Biochemist: A methionine on one of the target's strands lies between two binder helices. The target is a LAGLIDADG homing endonuclease domain-containing protein from candidate division MSBL1.

Target sequence: MIIVYKQPNQSKSVQLSRSLHGYTDKSNYGEYSYKRKGLLDKIPYQKLMNGVFILREKDADKLIELLEKYQAQYYAGPIEKTSKTGKILTT

Starting minibinder, our first baseline: DEAKKAELRYLYGRLLSEMISVLSEELGDDFKEKDRKYFKSLAKEAVYGEYAFSNAAASIILFAAQHPKYRKKVINRFVDILEDNPDKLDKLNQ

Structure prediction before any mutation:
Amino acid sequence: MIIVYKQPNQSKSVQLSRSLHGYTDKSNYGEYSYKRKGLLDKIPYQKLMNGVFILREKDADKLIELLEKYQAQYYAGPIEKTSKTGKILTT
Amino acid sequence: DEAKKAELRYLYGRLLSEMISVLSEELGDDFKEKDRKYFKSLAKEAVYGEYAFSNAAASIILFAAQHPKYRKKVINRFVDILEDNPDKLDKLNQ
């Protein structure tokens, strides 16, 4: 399945990015940091570019929920497999 | 650095131009002059940053998706275009 979305406003775009990709917290004036996981850390996917993702149908609803939460305009639909995209569709 | 920025602008411009050409080829008369002018104008501004490029590319894909008759073939062609350039996009975005 392919999902394509347009970035929402910049504030919501930052929140969406943190929810999708996670983010790194810094503490003690940047002396050390740790990563908070995002949705895409938990599912197989192929990123073609920012805002264009190929993933399993069973995982797509999770991404769609986030896109709707942050009011991103999107399309989600089936796609024909290629040699590159076939790898993620078998896991 | 300025050389990397120029290379990125060229790549963004080429990709957006290819995507607009796919719309023209597949939609034919259903790709109206007003829409073609709009996407060409959008593409001129979209080469200056990843955010602008991403939104321009997404806008073109979302426009194709509004045409159920054409969208399957058009979107497959867009995927081919984007897959053909993955190493360059990854290197430039690092």

Structural biologist: That is target M49, on a sheet facing the binder's third and fourth helices. All structures and effects here come from a prediction model, so real binding may differ.

Biochemist: What about Y51H, S59L and R71K? Y51 touches target Q7 and P8, S59 hydrogen-bonds to target K6, and R71 rests on target Y75.

Structural biologist: The mutant is predicted to be neutral. Each replacement keeps a contact, but the hydrogen bonds to target P8 and K6 go, so those seem dispensable.

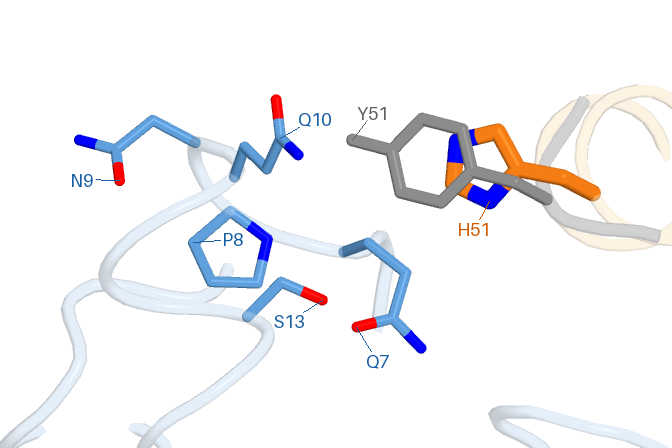
Y51H near target Q7 and P8, with the old side chain gray, the new one orange and target residues blue. Each close-up shows one of several predicted models, with close polar atoms joined by dashes; a bond that most other predictions lack is treated as absent in the text.

Biochemist: And A57T with I75R? A57 touches target M49, and I75 lies against target I2 and Y75.

Structural biologist: Predicted binding is much weaker. T57 keeps its contact. R75 hydrogen-bonds to target Y75 and the P78 backbone but leaves I2, perhaps because a charged group suits that nonpolar patch poorly.

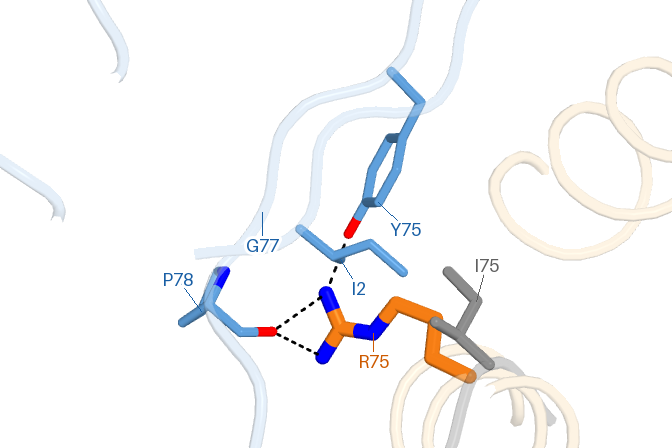
I75R beside target I2, Y75 and P78.

Biochemist: Take S54I, N55W and A58W, whose original residues meet target N50, Q7 and K6, respectively.

Structural biologist: This is expected to be a far weaker binder. Both tryptophans touch target K6, and I54 reaches target M49, but N55's hydrogen bond to the target Q7 backbone and S59's to K6 disappear. The combined bulk may displace the helix.

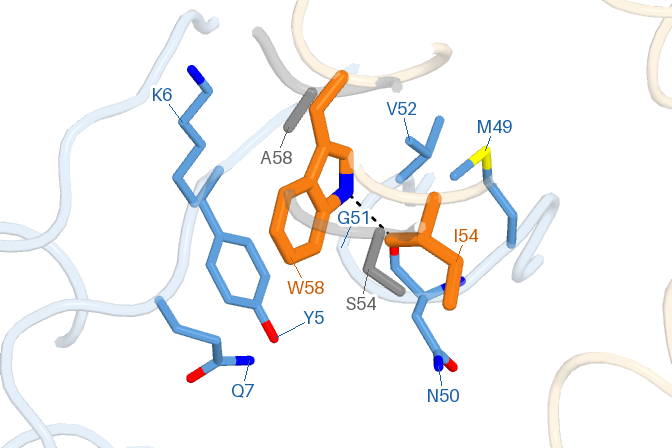
A58W and S54I near target K6, M49 and N50.

Biochemist: How does A57V with R71K fare, at the contacts with target M49 and Y75?

Structural biologist: Predicted binding is about the same. V57 stays against target M49, while K71 only grazes target Y75. Since a branched residue fits at 57, I75R becomes the likelier cause of the earlier loss.

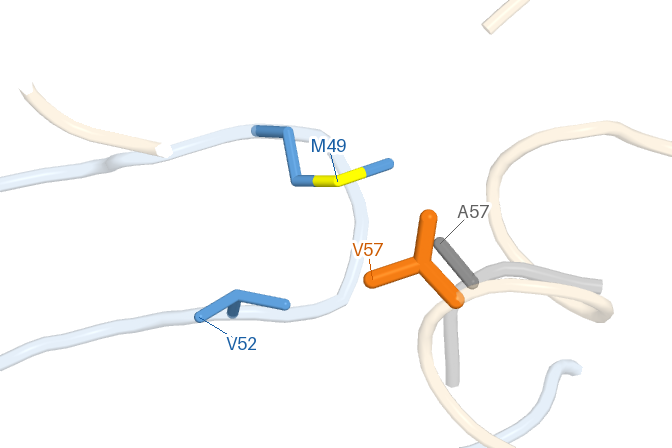
A57V beside target M49 and V52.

Biochemist: Consider G49D, E50D and E83L. G49 has no stable contact, E50 hydrogen-bonds to target N50, and E83 to target Q46, T82 and K84.

Structural biologist: Together they are predicted to be neutral. Neither aspartate engages the target, and L83 lies against target L48 and K84. Nonpolar contact may compensate for the lost hydrogen bonds.

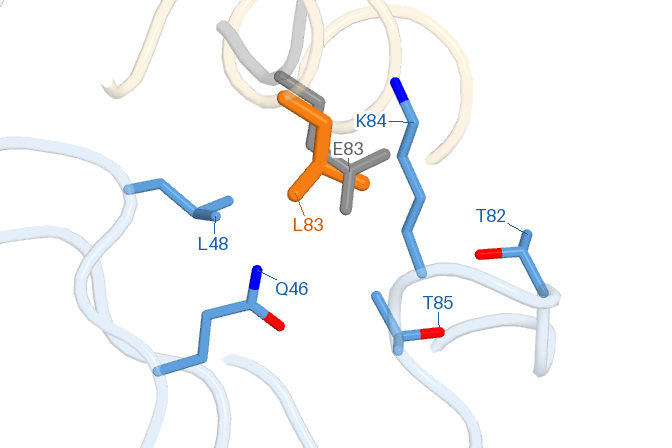
E83L among target Q46, L48, T82 and K84.

Biochemist: What of L62N, A65F and L89V? L62 spans target K6, Q73, Y74 and Y75, A65 touches target Y75, and L89 grazes target L48.

Structural biologist: They are predicted to be strongly deleterious. The model cannot place the binder reliably, so new contacts are unknown. Losing leucine's nonpolar surface or crowding target Y75 could be responsible.

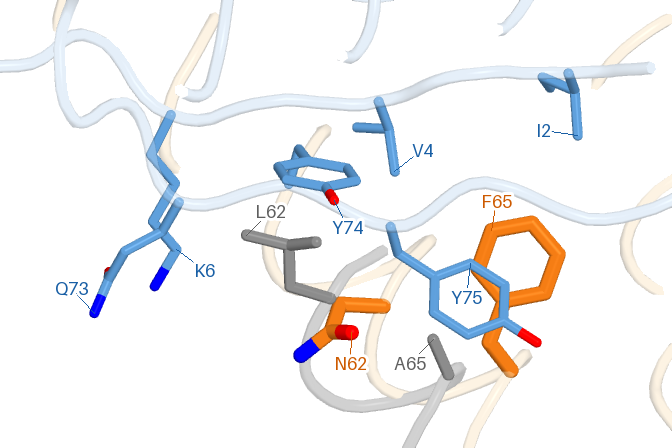
L62N and A65F near target K6, Y74 and Y75.

Biochemist: A65 and R71 both touch target Y75. Suppose we have A65M and R71H?

Structural biologist: No real shift in binding is predicted. Both replacements still meet that tyrosine, suggesting room for a longer, flexible side chain at 65.

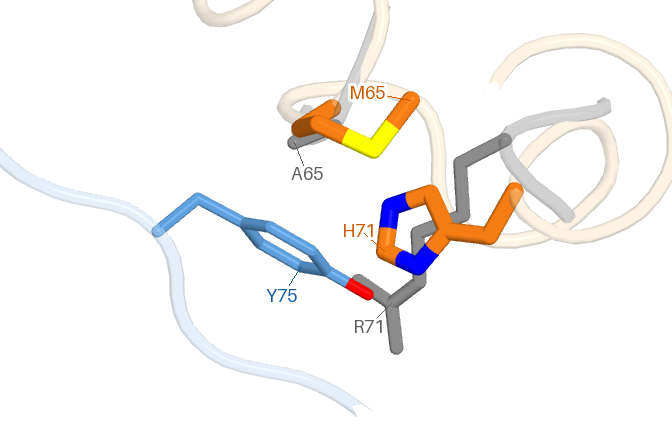
A65M and R71H around target Y75.

Biochemist: And Y51A, S54N and L82T? Y51 meets target Q7 and P8, S54 target N50, and L82 target L48 and M49.

Structural biologist: A much weaker binder is expected. N54 keeps its contact, but A51 loses the target loop and T82 no longer reaches target M49. Either shortening could be costly.

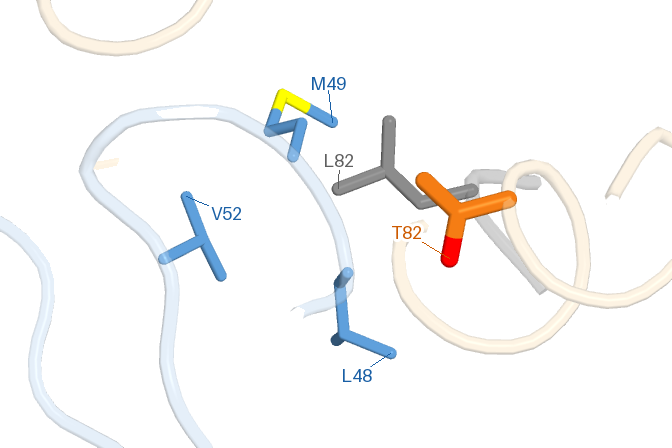
L82T beside target L48, M49 and V52.

Biochemist: How about Y51N, N55S and L62Q? Y51 and N55 hold the target's Q7 loop, and L62 covers target K6 and Q73 through Y75.

Structural biologist: Predicted binding is weaker. N51 loses contact, while S55 and Q62 only brush the target. Like L62N, this hints that polar amides suit position 62 poorly, though neither change is isolated.

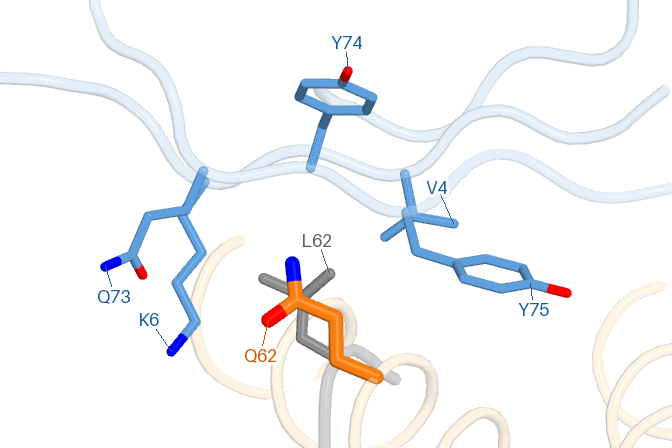
L62Q near target V4, K6, Y74 and Y75.

Biochemist: Now N76D, V79L and L89R. N76 hydrogen-bonds to target E80, V79 touches target L48 and I79, and L89 skims target L48.

Structural biologist: The set is predicted to be deleterious. D76 puts a negative charge beside target E80, so repulsion is plausible. L79 keeps target I79 but loses L48, and R89 makes no lasting contact.

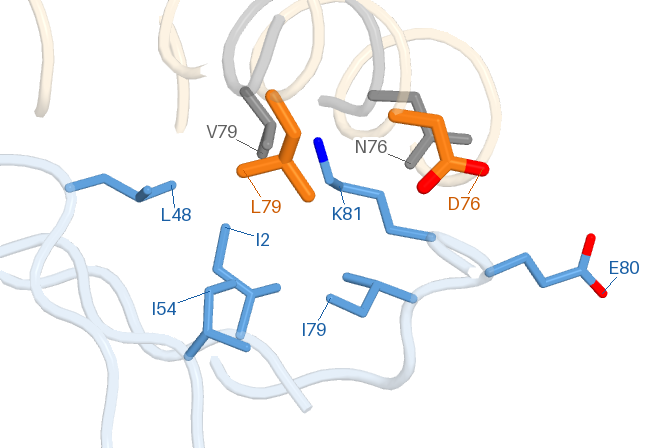
V79L and N76D near target L48, I79 and E80.

Biochemist: What do S54A, N55E and A58L do, at the contacts with target N50, Q7 and K6?

Structural biologist: Their predicted effect is neutral. E55 forms a salt bridge with target K6, and L58 reaches target M49 and G51. Those gains may be offset as A54 loosens and L62 leaves target Y75.

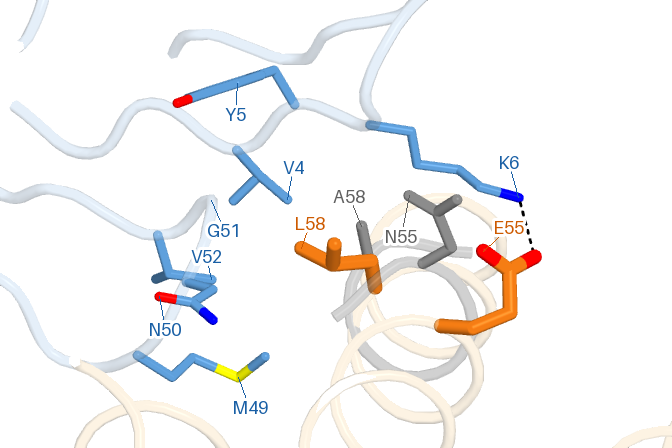
A58L and N55E near target K6, M49 and G51.

Biochemist: And K72F with P86A? K72 forms a salt bridge with target E80, and P86 grazes target K84.

Structural biologist: The pair is predicted to be beneficial and becomes the baseline. F72 lies against target I79 and E80, A86 meets target L48, and N76 now bonds to the target E80 backbone. Nonpolar contact may outweigh the salt bridge, or removing proline may help the helix.

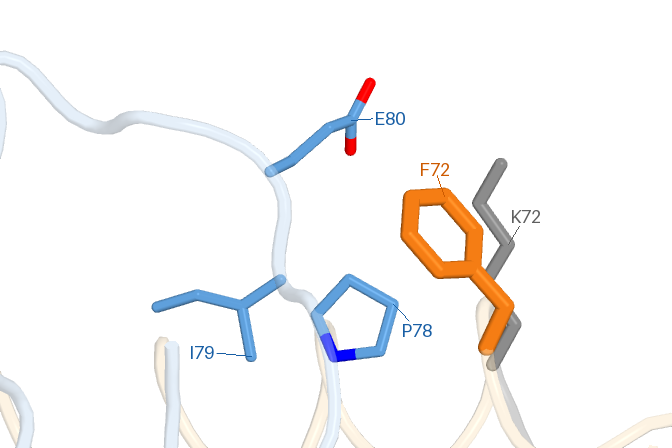
K72F beside target P78, I79 and E80.

Biochemist: From there, what about S59D and A64G? S59 hydrogen-bonds to target K6, and A64 has no stable contact.

Structural biologist: Binding is expected to stay level. D59 makes a salt bridge with target K6, but E50 loses target N50. G64 touches nothing on the target and may make its helix less stable, masking a gain.

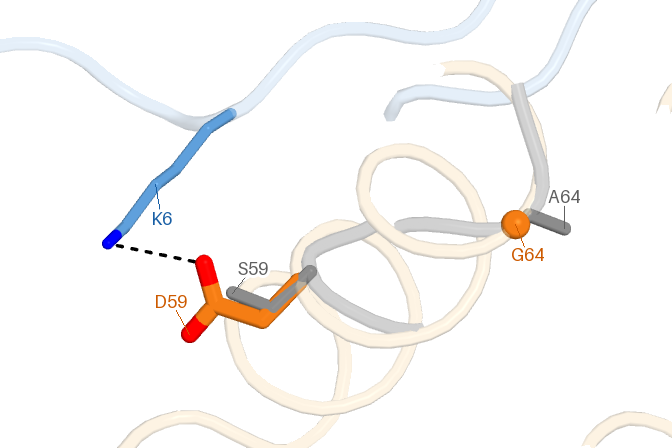
S59D and A64G, shown with target K6.

Biochemist: Consider A65Q, F72Y and L82M. A65 touches target Y75, F72 target I79 and E80, and L82 target L48 and M49.

Structural biologist: This mutant is expected to be a weaker binder. All keep their partners, with Y72 adding target P78 and M82 adding target V52. E83 loses its hydrogen bond to target Q46, but the contacts offer no clear explanation.

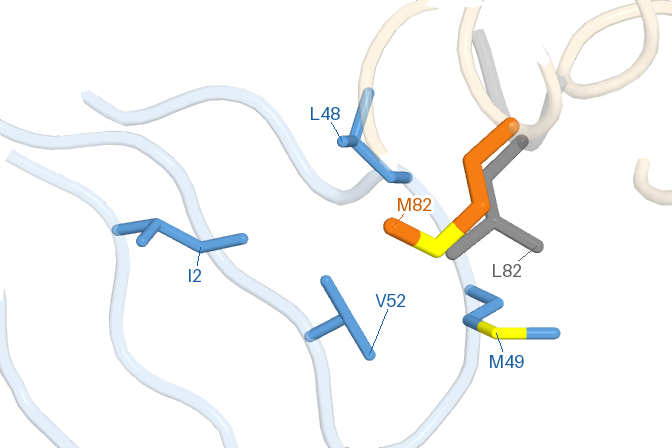
L82M among target L48, M49 and V52.

Biochemist: What happens with G49N, S59D and L62M? G49 makes no stable contact, S59 bonds to target K6, and L62 spans target K6 and Q73 through Y75.

Structural biologist: Predicted binding is stronger, and all three join the baseline. N49 stays clear of the target, D59 pairs with target K6, and M62 lies along target V4, Y5, K6 and Y74. Methionine may fit the sheet better while staying nonpolar. S59D also appears in a neutral mutant, so credit is uncertain.

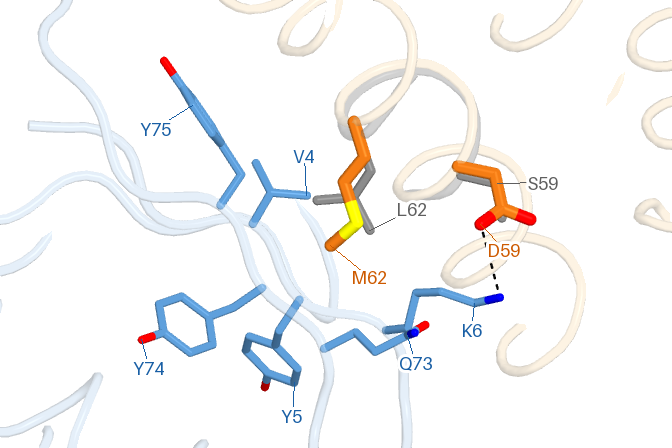
L62M and S59D near target V4, Y5, K6 and Y74.

Biochemist: And D1S, V74I and V79A? Of these binder residues, only V79 has a steady contact, with target L48.

Structural biologist: The changes are predicted to be neutral. S1 and I74 stay off the interface, and A79 just brushes target L48 and I79, so close contact there seems optional.

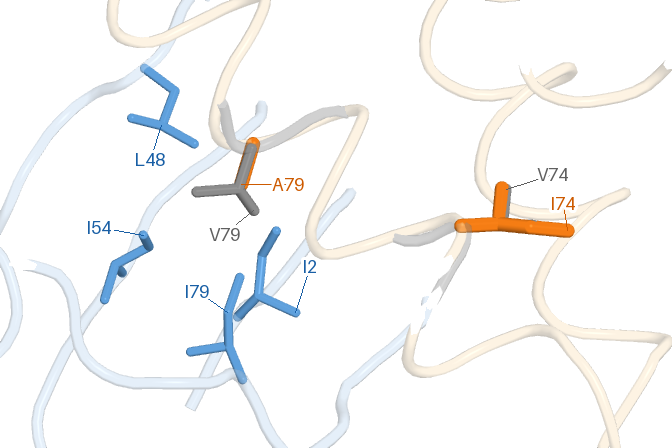
V79A and V74I near target L48 and I79.

Biochemist: Which design comes out best overall?

Structural biologist: The one carrying G49N, S59D, L62M, K72F and P86A. It is expected to be a far stronger binder than the start, with a confidently modelled interface.

Final sequence: DEAKKAELRYLYGRLLSEMISVLSEELGDDFKEKDRKYFKSLAKEAVYNEYAFSNAAADIIMFAAQHPKYRFKVINRFVDILEDNADKLDKLNQ

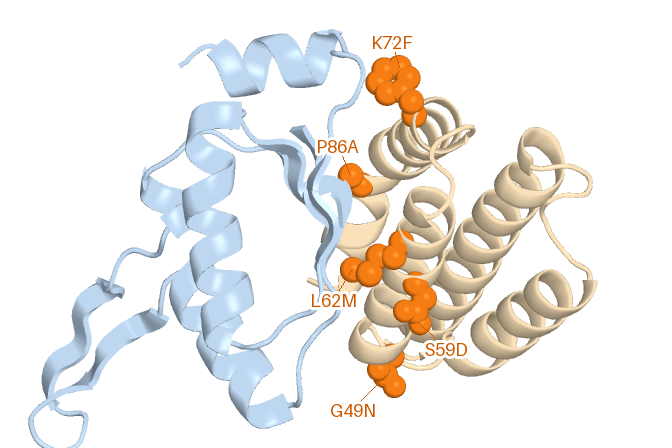
The whole final complex, with the target pale blue, the binder pale orange and side chains that differ from the start as orange spheres.

Biochemist: So what does this target want?

Structural biologist: The predictions favor nonpolar cover for its sheet, though combined changes make each assignment tentative. Binder F53, A57 and L82 meet target M49, with L82 and A86 on target L48. Binder I61 and M62 cover target V4, I75 meets target I2 and Y75, and F72 rests on target I79.

Around that core, they favor a ring at binder 51 for the target's Q7 loop, aspartate at 59 for target K6, and uncharged asparagine at 76 for target E80. They argue against polar amides at binder 62, arginine at 75, an acid at 76, threonine or methionine at 82, and bulky residues at 54, 55 and 58 together.